Q: The target is HvrA, a bacterial trans-acting regulatory protein, possibly just one domain of it: MTTVDLNALSLEDLKKLRKDVDSAIKNFEERKKKSALAELEAKAAELGFSLSELAGAGGRGRKVNPPKYRHPENPEMTWSGRGRQPDWYKEIVGAGTDPEDLLIAKSK
The starting binder is an antibody Fv, numbered sequentially along each chain: VH: EVQLVESGGGLVQPGGSLRLSCAASGFTYDYYRDHWVRQAPGKGLEWVASISARTGRTYYADSVKGRFTISADTSKNTAYLQMNSLRAEDTAVYYCAREVREGNYYYIDYWGQGTLVTVSS VL: DIQMTQSPSSLSASVGDRVTITCRASQSIYRRLAWYQQKPGKAPKLLIYSADRLKSGVPSRFSGSRSGTDFTLTISSLQPEDFATYYCQQGFGYPYTFGQGTKVEIK

Folding the sequences together gives this model.
């Protein structure tokens, strides 16, 4: 419980306090945004994307890079080959699978 | 009219060497791997080695690591198995086999008729 | 290494019988399982790939199925030409491995 007696401060001290409070508010919002971004990046990596790939799909108007690899049983689990490797890819390759086996066939 | 033809088998003493060849013809696949699979007399199938035509990546069974080397010359559509430090337990019919891709499926569909390797004093 | 436990090692059956051969993988191999037929003095012949897909030109009396890590080859009505040894093979992870084989004899 912190109480500041504003009436005991000089004008100079009040101006400084206001500036410090504004800076703390900005820094708090920036820290919170940075933390949220890190969490979103971690979730995107679990799904096989970078956050920039997902943001680009929604806002940039050019196509996202197509998927390159697929899970052996779940066709919805794919990876572009860019960014962090998904956990499913690491597990399957670590169990002895050649990454070539996970490539999506090129359509003709 | 896809064909795989093995050659280079024969009789060799323990500690000797042989080089097997597998010549392929009639193939149109972009993605394939060549495998060597052996079968000792009266026994089951044992996978020995593979090489990817696309990447050159190789794999070996533990029983042959350090003694056998698989290679390929894609310009000749031929795979090779260099077998060194041969032992009696390497006696088998050696098949070459080709794993191909159709869509998202990989399977070994093409086999040669086999070449016999006998390792005996 | 992924072990493939195939059973039975041999069986004897009459023409027209339904024959079932099983393989169990020691870990998940998804659907990367093939079945082969081999007759004496011949190379193996592919019957089934991807657990249950029939290779072109193979008679429809052959079928494959999967339940988890258990795989089954079924011959719905055994024919005289079906006496042979059958192998399962996993192609999920290196080293690739075969089951020990099942010899099917016609009574």
């Amino acid at each position: 419980m912190t109480t500041v007696d504003l009436n005991a401060l000089s004008l100079e001290d009040l101006k400084k306090l206001r500036k410090d409070v504004d800076s703390a508010i900005k820094n708090f919002e920036e820290r919170k945004k940075k933390s949220a971004l890190a969490e979103l990046e971690a979730k995107a990596a679990e799904l096989g994307f970078s956050l920039s790939e997902l943001a680009g799909a929604g806002g940039r108007g050019r196509k996202v890079n197509p998927p390159k690899y697929r899970h052996p049983e779940n066709p919805e689990m794919t990876w572009s080959g860019r960014g962090r490797q998904p956990d499913w890819y690491k597990e399957i390759v670590g169990a002895g699978t050649d990454p070539e086996d996970l490539l999506i066939a090129k359509s003709k | 009219e896809v064909q795989l033809v093995e050659s280079g088998g024969g009789l060799v003493q323990p500690g000797g060497s042989l080089r097997l060849s597998c010549a392929a013809s009639g193939f149109t696949y972009d993605y394939y791997r060549d495998h060597w699979v052996r079968q000792a007399p009266g026994k089951g199938l044992e996978w020995v080695a593979s090489i990817s035509a696309r990447t050159g990546r190789t794999y070996y069974a533990d029983s042959v690591k350090g003694r056998f080397t698989i290679s390929a010359d894609t310009s000749k559509n031929t795979a090779y198995l260099q077998m060194n430090s041969l032992r009696a337990e390497d006696t088998a019919v050696y098949y070459c086999a080709r794993e191909v891709r159709e869509g998202n499926y990989y399977y070994i569909d093409y086999w040669g008729q086999g070449t016999l390797v006998t390792v005996s004093s | 290494d992924i072990q493939m436990t195939q059973s039975p090692s041999s069986l004897s059956a009459s023409v027209g019988d339904r024959v079932t051969i099983t393989c169990r993988a020691s870990q998940s191999i998804y659907r990367r399982l093939a079945w082969y037929q081999q007759k004496p003095g011949k190379a193996p012949k592919l019957l089934i790939y991807s657990a249950d897909r029939l290779k072109s030109g193979v008679p429809s009396r052959f079928s494959g199925s999967r339940s988890g890590t258990d795989f089954t080859l079924t011959i719905s009505s055994l024919q005289p030409e079906d006496f042979a040894t059958y192998y399962c093979q996993q192609g999920f992870g290196y080293p690739y491995t075969f089951g020990q084989g099942t010899k099917v004899e016609i009574k």
Where does it sit?

A: On the target's R70–E73 loop and the helices and loops between I92 and A105, which include acidic D98, E100 and D101. All structures and binding changes here are computed, not measured.

Q: What does light-chain R31N do? The CDR-L1 arginine grazes the target's E73.

A: Predicted binding is unchanged. Asparagine makes no lasting contact, so that glancing touch probably matters little. The starting design remains the current lead.

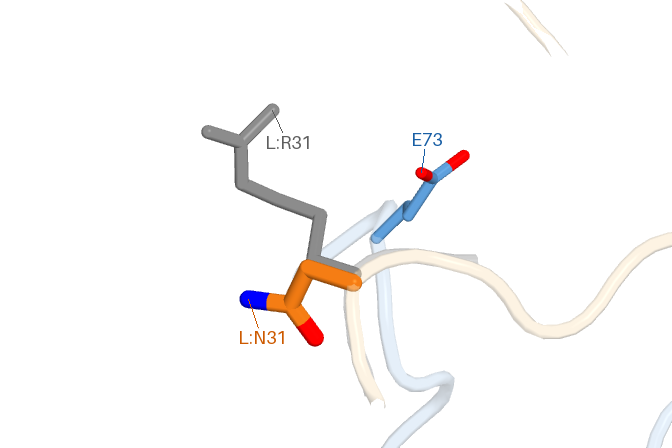
Light-chain R31N near target E73, with the old side chain gray, the new one orange and target residues blue. Only one of the repeated predictions is pictured each time, with dashes for its possible hydrogen bonds; the text counts only contacts that most of the models share.

Q: And light-chain G93A, in CDR-L3? Glycine brushes the target's A95, G96 and T97.

A: It is expected to help, and becomes the current lead. Alanine rests against G96, where its methyl group plausibly fills a small gap.

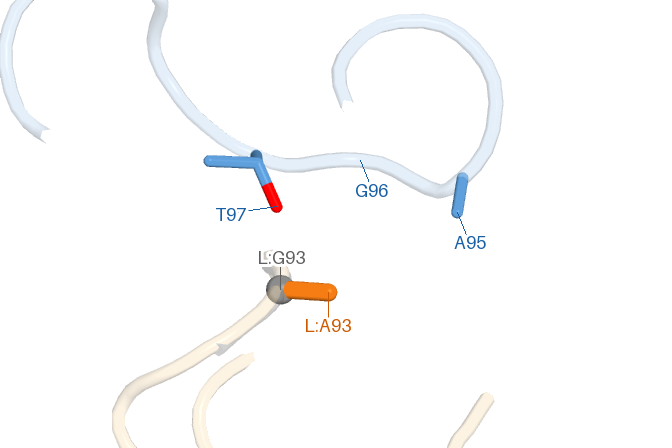
Light-chain G93A beside target A95, G96 and T97.

Q: Heavy-chain N104, in CDR-H3, lies against the target's R70 and hydrogen-bonds to the A105 backbone. What about N104D?

A: Predicted binding holds steady, so the current lead stays. Aspartate keeps the hydrogen bond and forms a salt bridge with R70, whose benefit may be offset by the cost of shedding water.

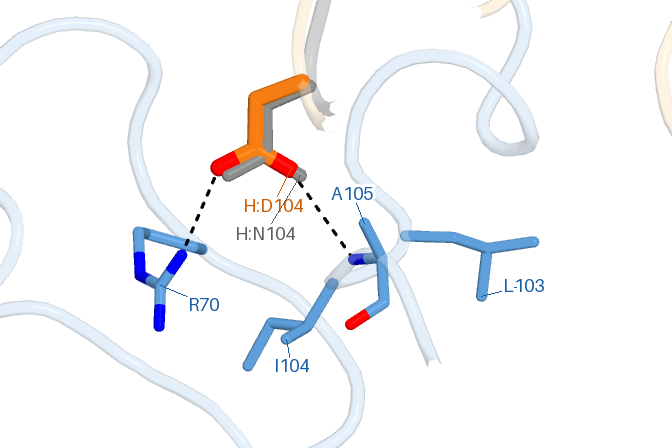
Heavy-chain N104D near target R70 and A105, with the old binder overlaid on the new pose.

Q: What about heavy-chain R33K+N104D? R33, in CDR-H1, touches the target's D98 and forms salt bridges with E100 and D101; N104 contacts R70 and A105.

A: Predicted binding is improved, and both replacements enter the current lead. K33 pairs with D98 and D101, D104 only skims A105, and heavy-chain Y59 loses its hydrogen bond to D98. Since N104D alone was neutral, lysine may fit the acidic cluster better, though it may need D104 alongside.

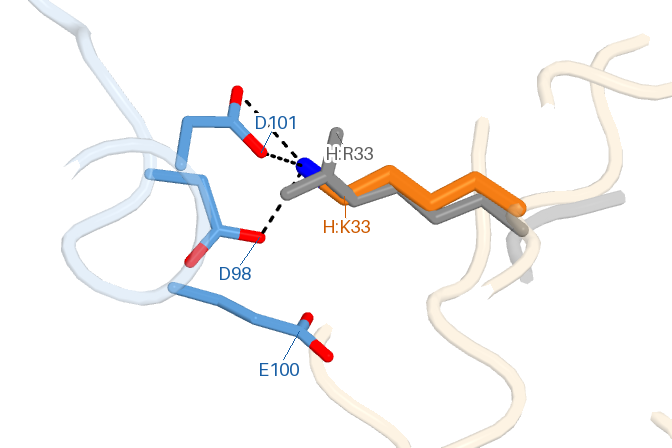
Heavy-chain R33K among target D98, E100 and D101.

Q: How does heavy-chain Y106L fare? This CDR-H3 tyrosine presses on the target's D101 and hydrogen-bonds to its backbone.

A: This variant is expected to help and takes over as the current lead. Leucine still presses on D101, but the hydrogen bond goes, as does light-chain R32's salt bridge to D101. A smaller side chain may fit more easily; the contacts themselves don't explain the gain.

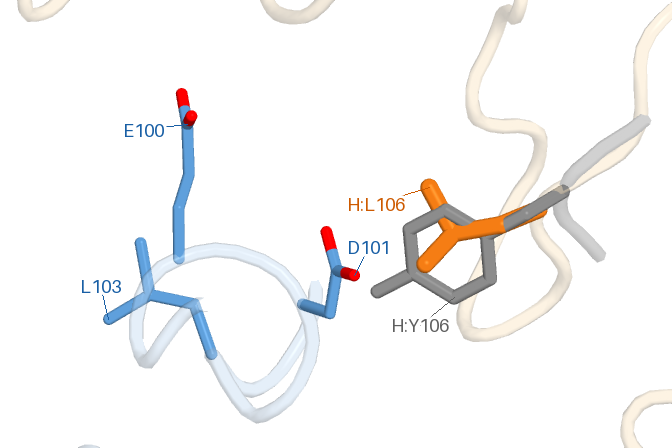
Heavy-chain Y106L near target E100, D101 and L103.

Q: Heavy-chain V100, in CDR-H3, has no stable target contact. What does V100I do?

A: Predicted binding is unchanged. Isoleucine doesn't reach the target either, and valine stays.

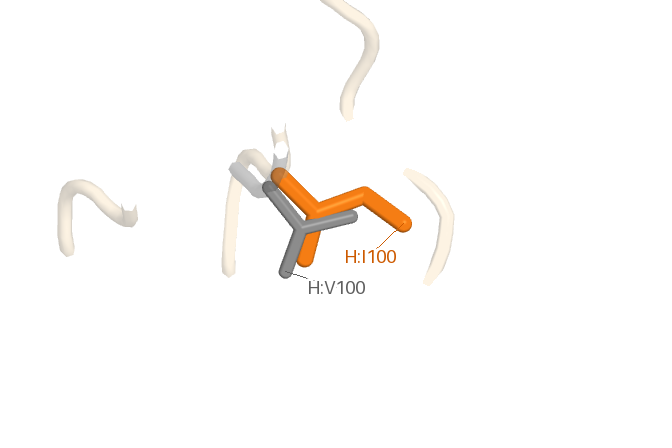
Heavy-chain V100I, with no target residue close enough to draw.

Q: And heavy-chain Y31S+E102R? Y31, in CDR-H1, lies on the target's E100 and L103; E102, in CDR-H3, makes no lasting contact.

A: The pair is expected neither to help nor to hurt, and is not kept. Serine only grazes E100 and arginine finds no partner. The ring's packing seems dispensable, unless the replacements offset each other.

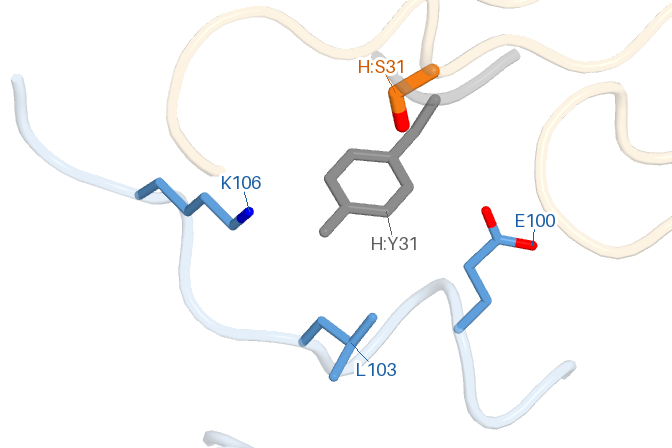
Heavy-chain Y31S near target E100, L103 and K106.

Q: What about light-chain D52T, in CDR-L2, where aspartate has no consistent target contact?

A: The current lead stands, with predicted binding unchanged. Threonine also makes no regular contact, so the lost charge probably matters little.

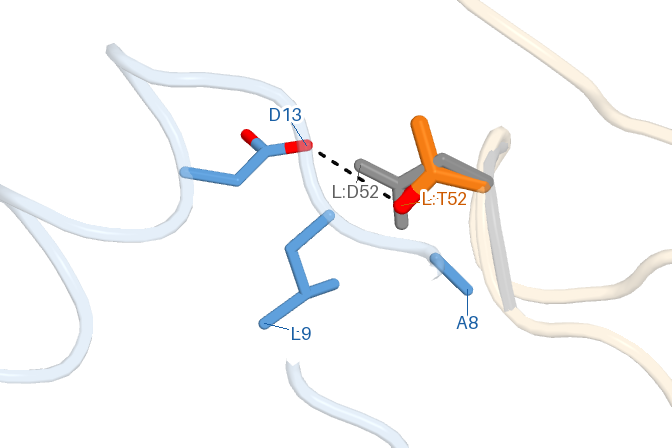
Light-chain D52T near target A8, L9 and D13, with the old binder overlaid on the new pose.

Q: Heavy-chain A53, in CDR-H2, also lacks a stable contact. What does A53S do?

A: It leaves predicted binding about level and is set aside. Serine stays off the target. Heavy-chain T55 now touches and hydrogen-bonds to E100, and light-chain R32 regains its D101 salt bridge, without evident benefit.

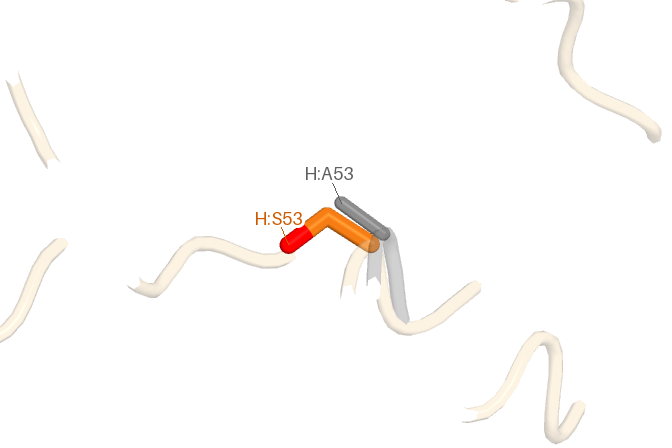
Heavy-chain A53S, with no target residue within drawing range.

Q: How about heavy-chain R54N + light-chain Y30N? R54, in CDR-H2, forms a salt bridge with the target's E100. Y30, in CDR-L1, nestles against H71, P72, E73 and I92.

A: Predicted binding is sharply reduced, so neither is kept. N54 offers E100 a hydrogen bond instead, N30 touches only E73, and light-chain R32 loses its hydrogen bond to the D101 backbone. Losing the charge pair, the broad aromatic contact or both could be responsible.

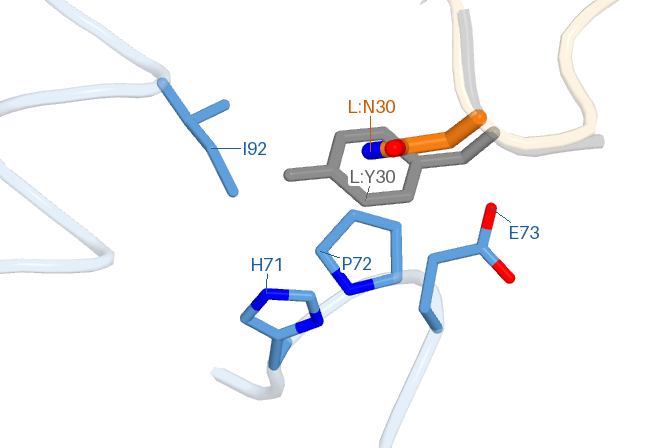
Light-chain Y30N beside target H71, P72, E73 and I92.

Q: What does light-chain R31S do to the arginine that skims the target's E73?

A: Predicted binding is unchanged, and R31 stays. Serine, like asparagine, makes no lasting contact, again suggesting a peripheral position.

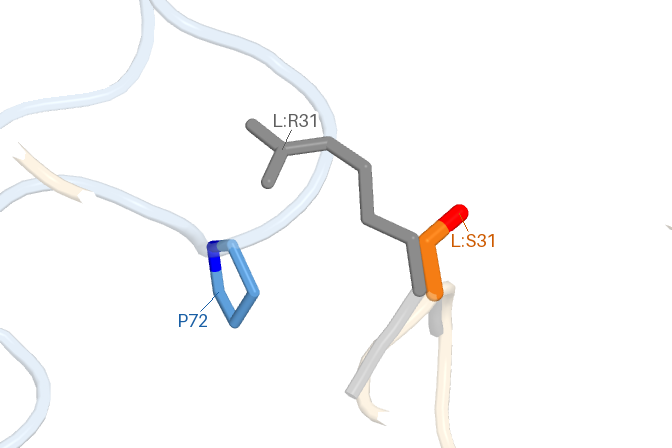
Light-chain R31S near target P72.

Q: Light-chain A93 rests on the target's G96. What about A93K?

A: It is expected to hurt badly, and alanine stays. Lysine touches A95 and G96 and hydrogen-bonds to the A95 backbone, which doesn't explain the drop. Its charge may be unwelcome there, perhaps because the binder already carries positive groups nearby.

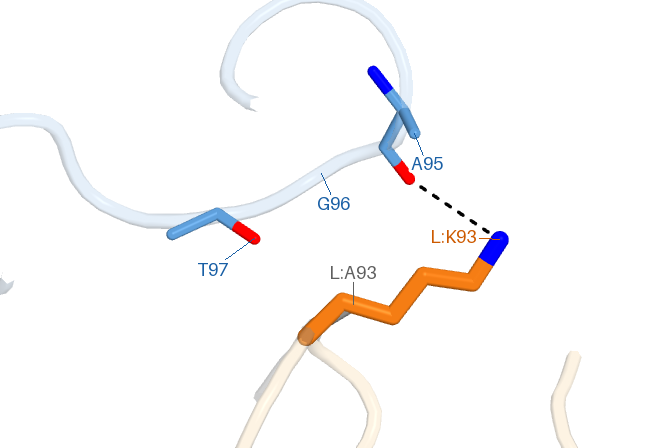
Light-chain A93K beside target A95, G96 and T97.

Q: And heavy-chain L106Y + light-chain F92D? L106 presses on the target's D101. F92, in CDR-L3, lies against the target's I92 and hydrogen-bonds to T97 through its backbone.

A: Predicted binding is greatly reduced, and the current lead holds. Y106 touches D101 and hydrogen-bonds to the E100 backbone. D92 keeps the T97 bond but leaves I92, and heavy-chain K33 stops packing against D98. Restoring tyrosine undoes an earlier gain, and aspartate may be ill-suited near a hydrophobic residue and an acidic patch, but their shares are unknown.

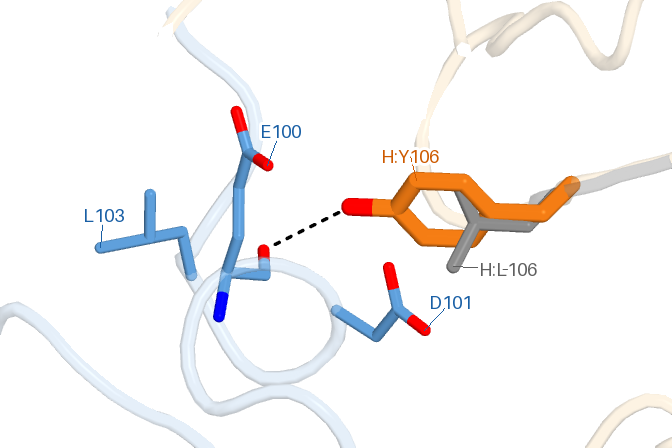
Heavy-chain L106Y near target E100, D101 and L103.

Q: What about heavy-chain Y31N alone, replacing the ring on the target's E100 and L103?

A: Predicted binding stays about the same, so tyrosine remains. Asparagine merely brushes E100, further suggesting that the ring contributes little.

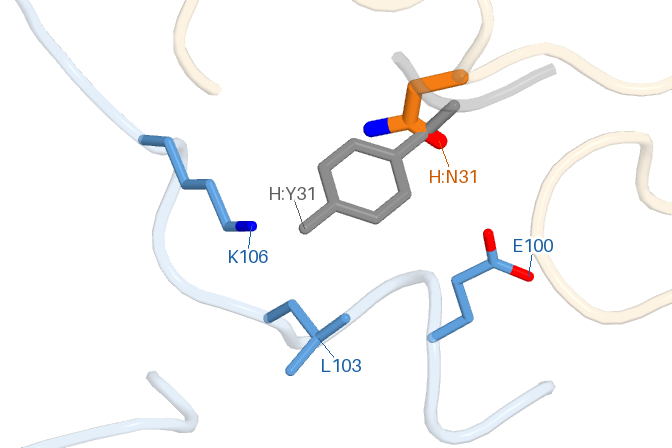
Heavy-chain Y31N near target E100, L103 and K106.

Q: How does light-chain A93Q compare with the alanine on the target's G96?

A: Predicted binding is unchanged, and alanine is retained. Glutamine makes the same contacts as lysine, while light-chain F92 gains P72 and light-chain Y30 loses I92. A long neutral side chain is tolerated, so lysine's problem is more likely charge than length.

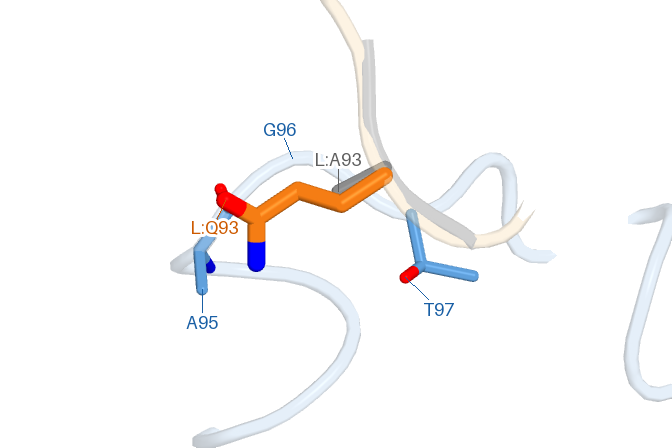
Light-chain A93Q beside target A95, G96 and T97.

Q: What about heavy-chain Y31W + light-chain Y94E? Y31 lies on the target's E100 and L103; Y94, in CDR-L3, shares a backbone-to-backbone hydrogen bond with G96.

A: The pair is expected to hurt substantially and is dropped. W31 makes no stable contact, and E94 loses the G96 bond and sits near D98 and D101. Heavy-chain Y32 gains contacts with E100 and D101, while heavy-chain K33 stops packing against D98. Repulsion between acids is the likelier cause, since smaller residues at heavy-chain 31 were tolerated, but tryptophan's bulk could contribute.

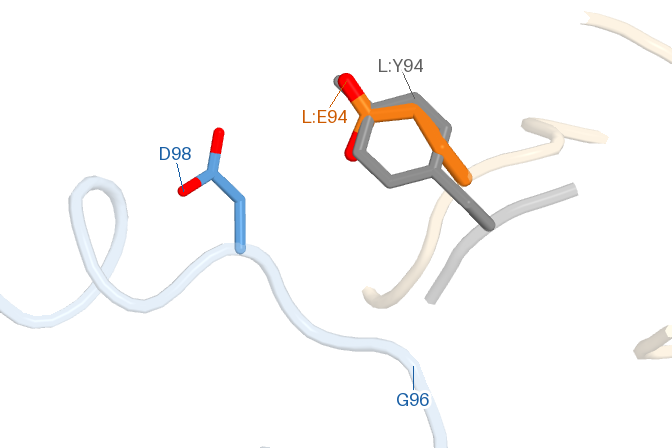
Light-chain Y94E near target G96 and D98.

Q: Light-chain F92 touches the target's I92 and bonds to T97 through its backbone. What does F92L do?

A: Predicted binding is unchanged, so phenylalanine stays. Leucine keeps the T97 bond but loses I92, and heavy-chain Y59 regains its hydrogen bond to D98. Losing I92 alone therefore seems unlikely to explain the drop in the variant carrying F92D.

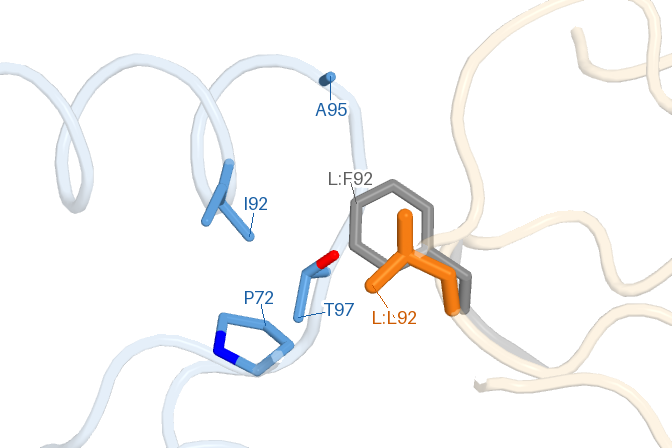
Light-chain F92L near target P72, I92, A95 and T97.

Q: And heavy-chain R101K? This CDR-H3 arginine hydrogen-bonds to the target's L103 backbone and leans on A105.

A: No real change in binding is expected, and arginine is kept. Lysine loses A105 but preserves the hydrogen bond, which either side chain can apparently supply.

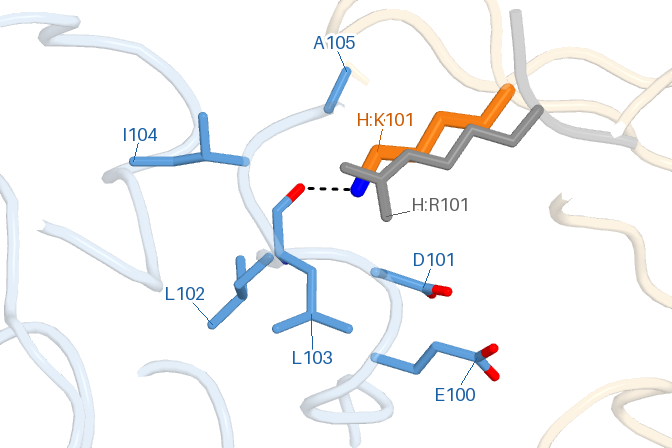
Heavy-chain R101K beside target E100 through A105.

Q: Which design is best overall?

A: The current lead, carrying heavy-chain R33K+N104D+Y106L and light-chain G93A. Its predicted binding is greatly improved over the start, though the modelled interface is only moderately confident.
Its sequences are: VH: EVQLVESGGGLVQPGGSLRLSCAASGFTYDYYKDHWVRQAPGKGLEWVASISARTGRTYYADSVKGRFTISADTSKNTAYLQMNSLRAEDTAVYYCAREVREGDYLYIDYWGQGTLVTVSS VL: DIQMTQSPSSLSASVGDRVTITCRASQSIYRRLAWYQQKPGKAPKLLIYSADRLKSGVPSRFSGSRSGTDFTLTISSLQPEDFATYYCQQGFAYPYTFGQGTKVEIK

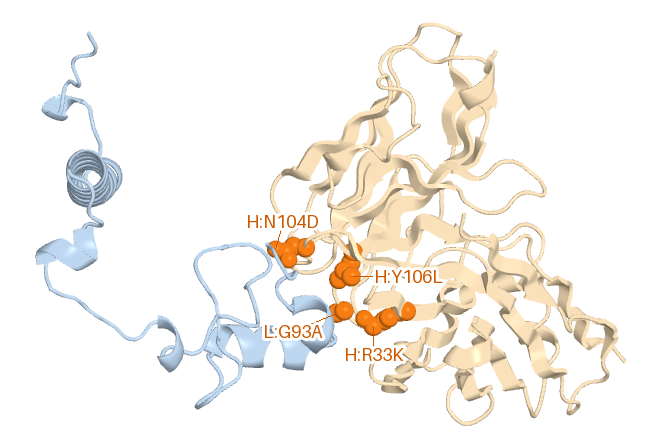
The final complex, with the target pale blue, the binder pale orange and side chains that differ from the start as orange spheres.

Q: What does this target want from a binder?

A: The predictions favor positive and polar groups around its acidic patch. In the final model, heavy-chain K33 pairs with D98, E100 and D101, while heavy-chain R54 and S52 engage E100. At the edges, heavy-chain D104 pairs with R70 and light-chain framework R66 with E73, though the former brought no gain alone and the latter is untested.

They also favor modest nonpolar side chains at close contacts: light-chain A93 against G96 and heavy-chain L106 against D101. Light-chain Y30, spanning H71–E73 and I92, looks worth preserving, as do the backbone bonds from light-chain 92 and 94. Heavy-chain 101 accepts arginine or lysine, and position 31 in both chains tolerates small polar residues.

The predictions argue against lysine at light-chain 93 and, less certainly because they come from paired replacements, against acids at light-chain 92 or 94 and against giving up heavy-chain R54 and light-chain Y30 together. Extra hydrogen bonds or salt bridges do not reliably improve predicted binding.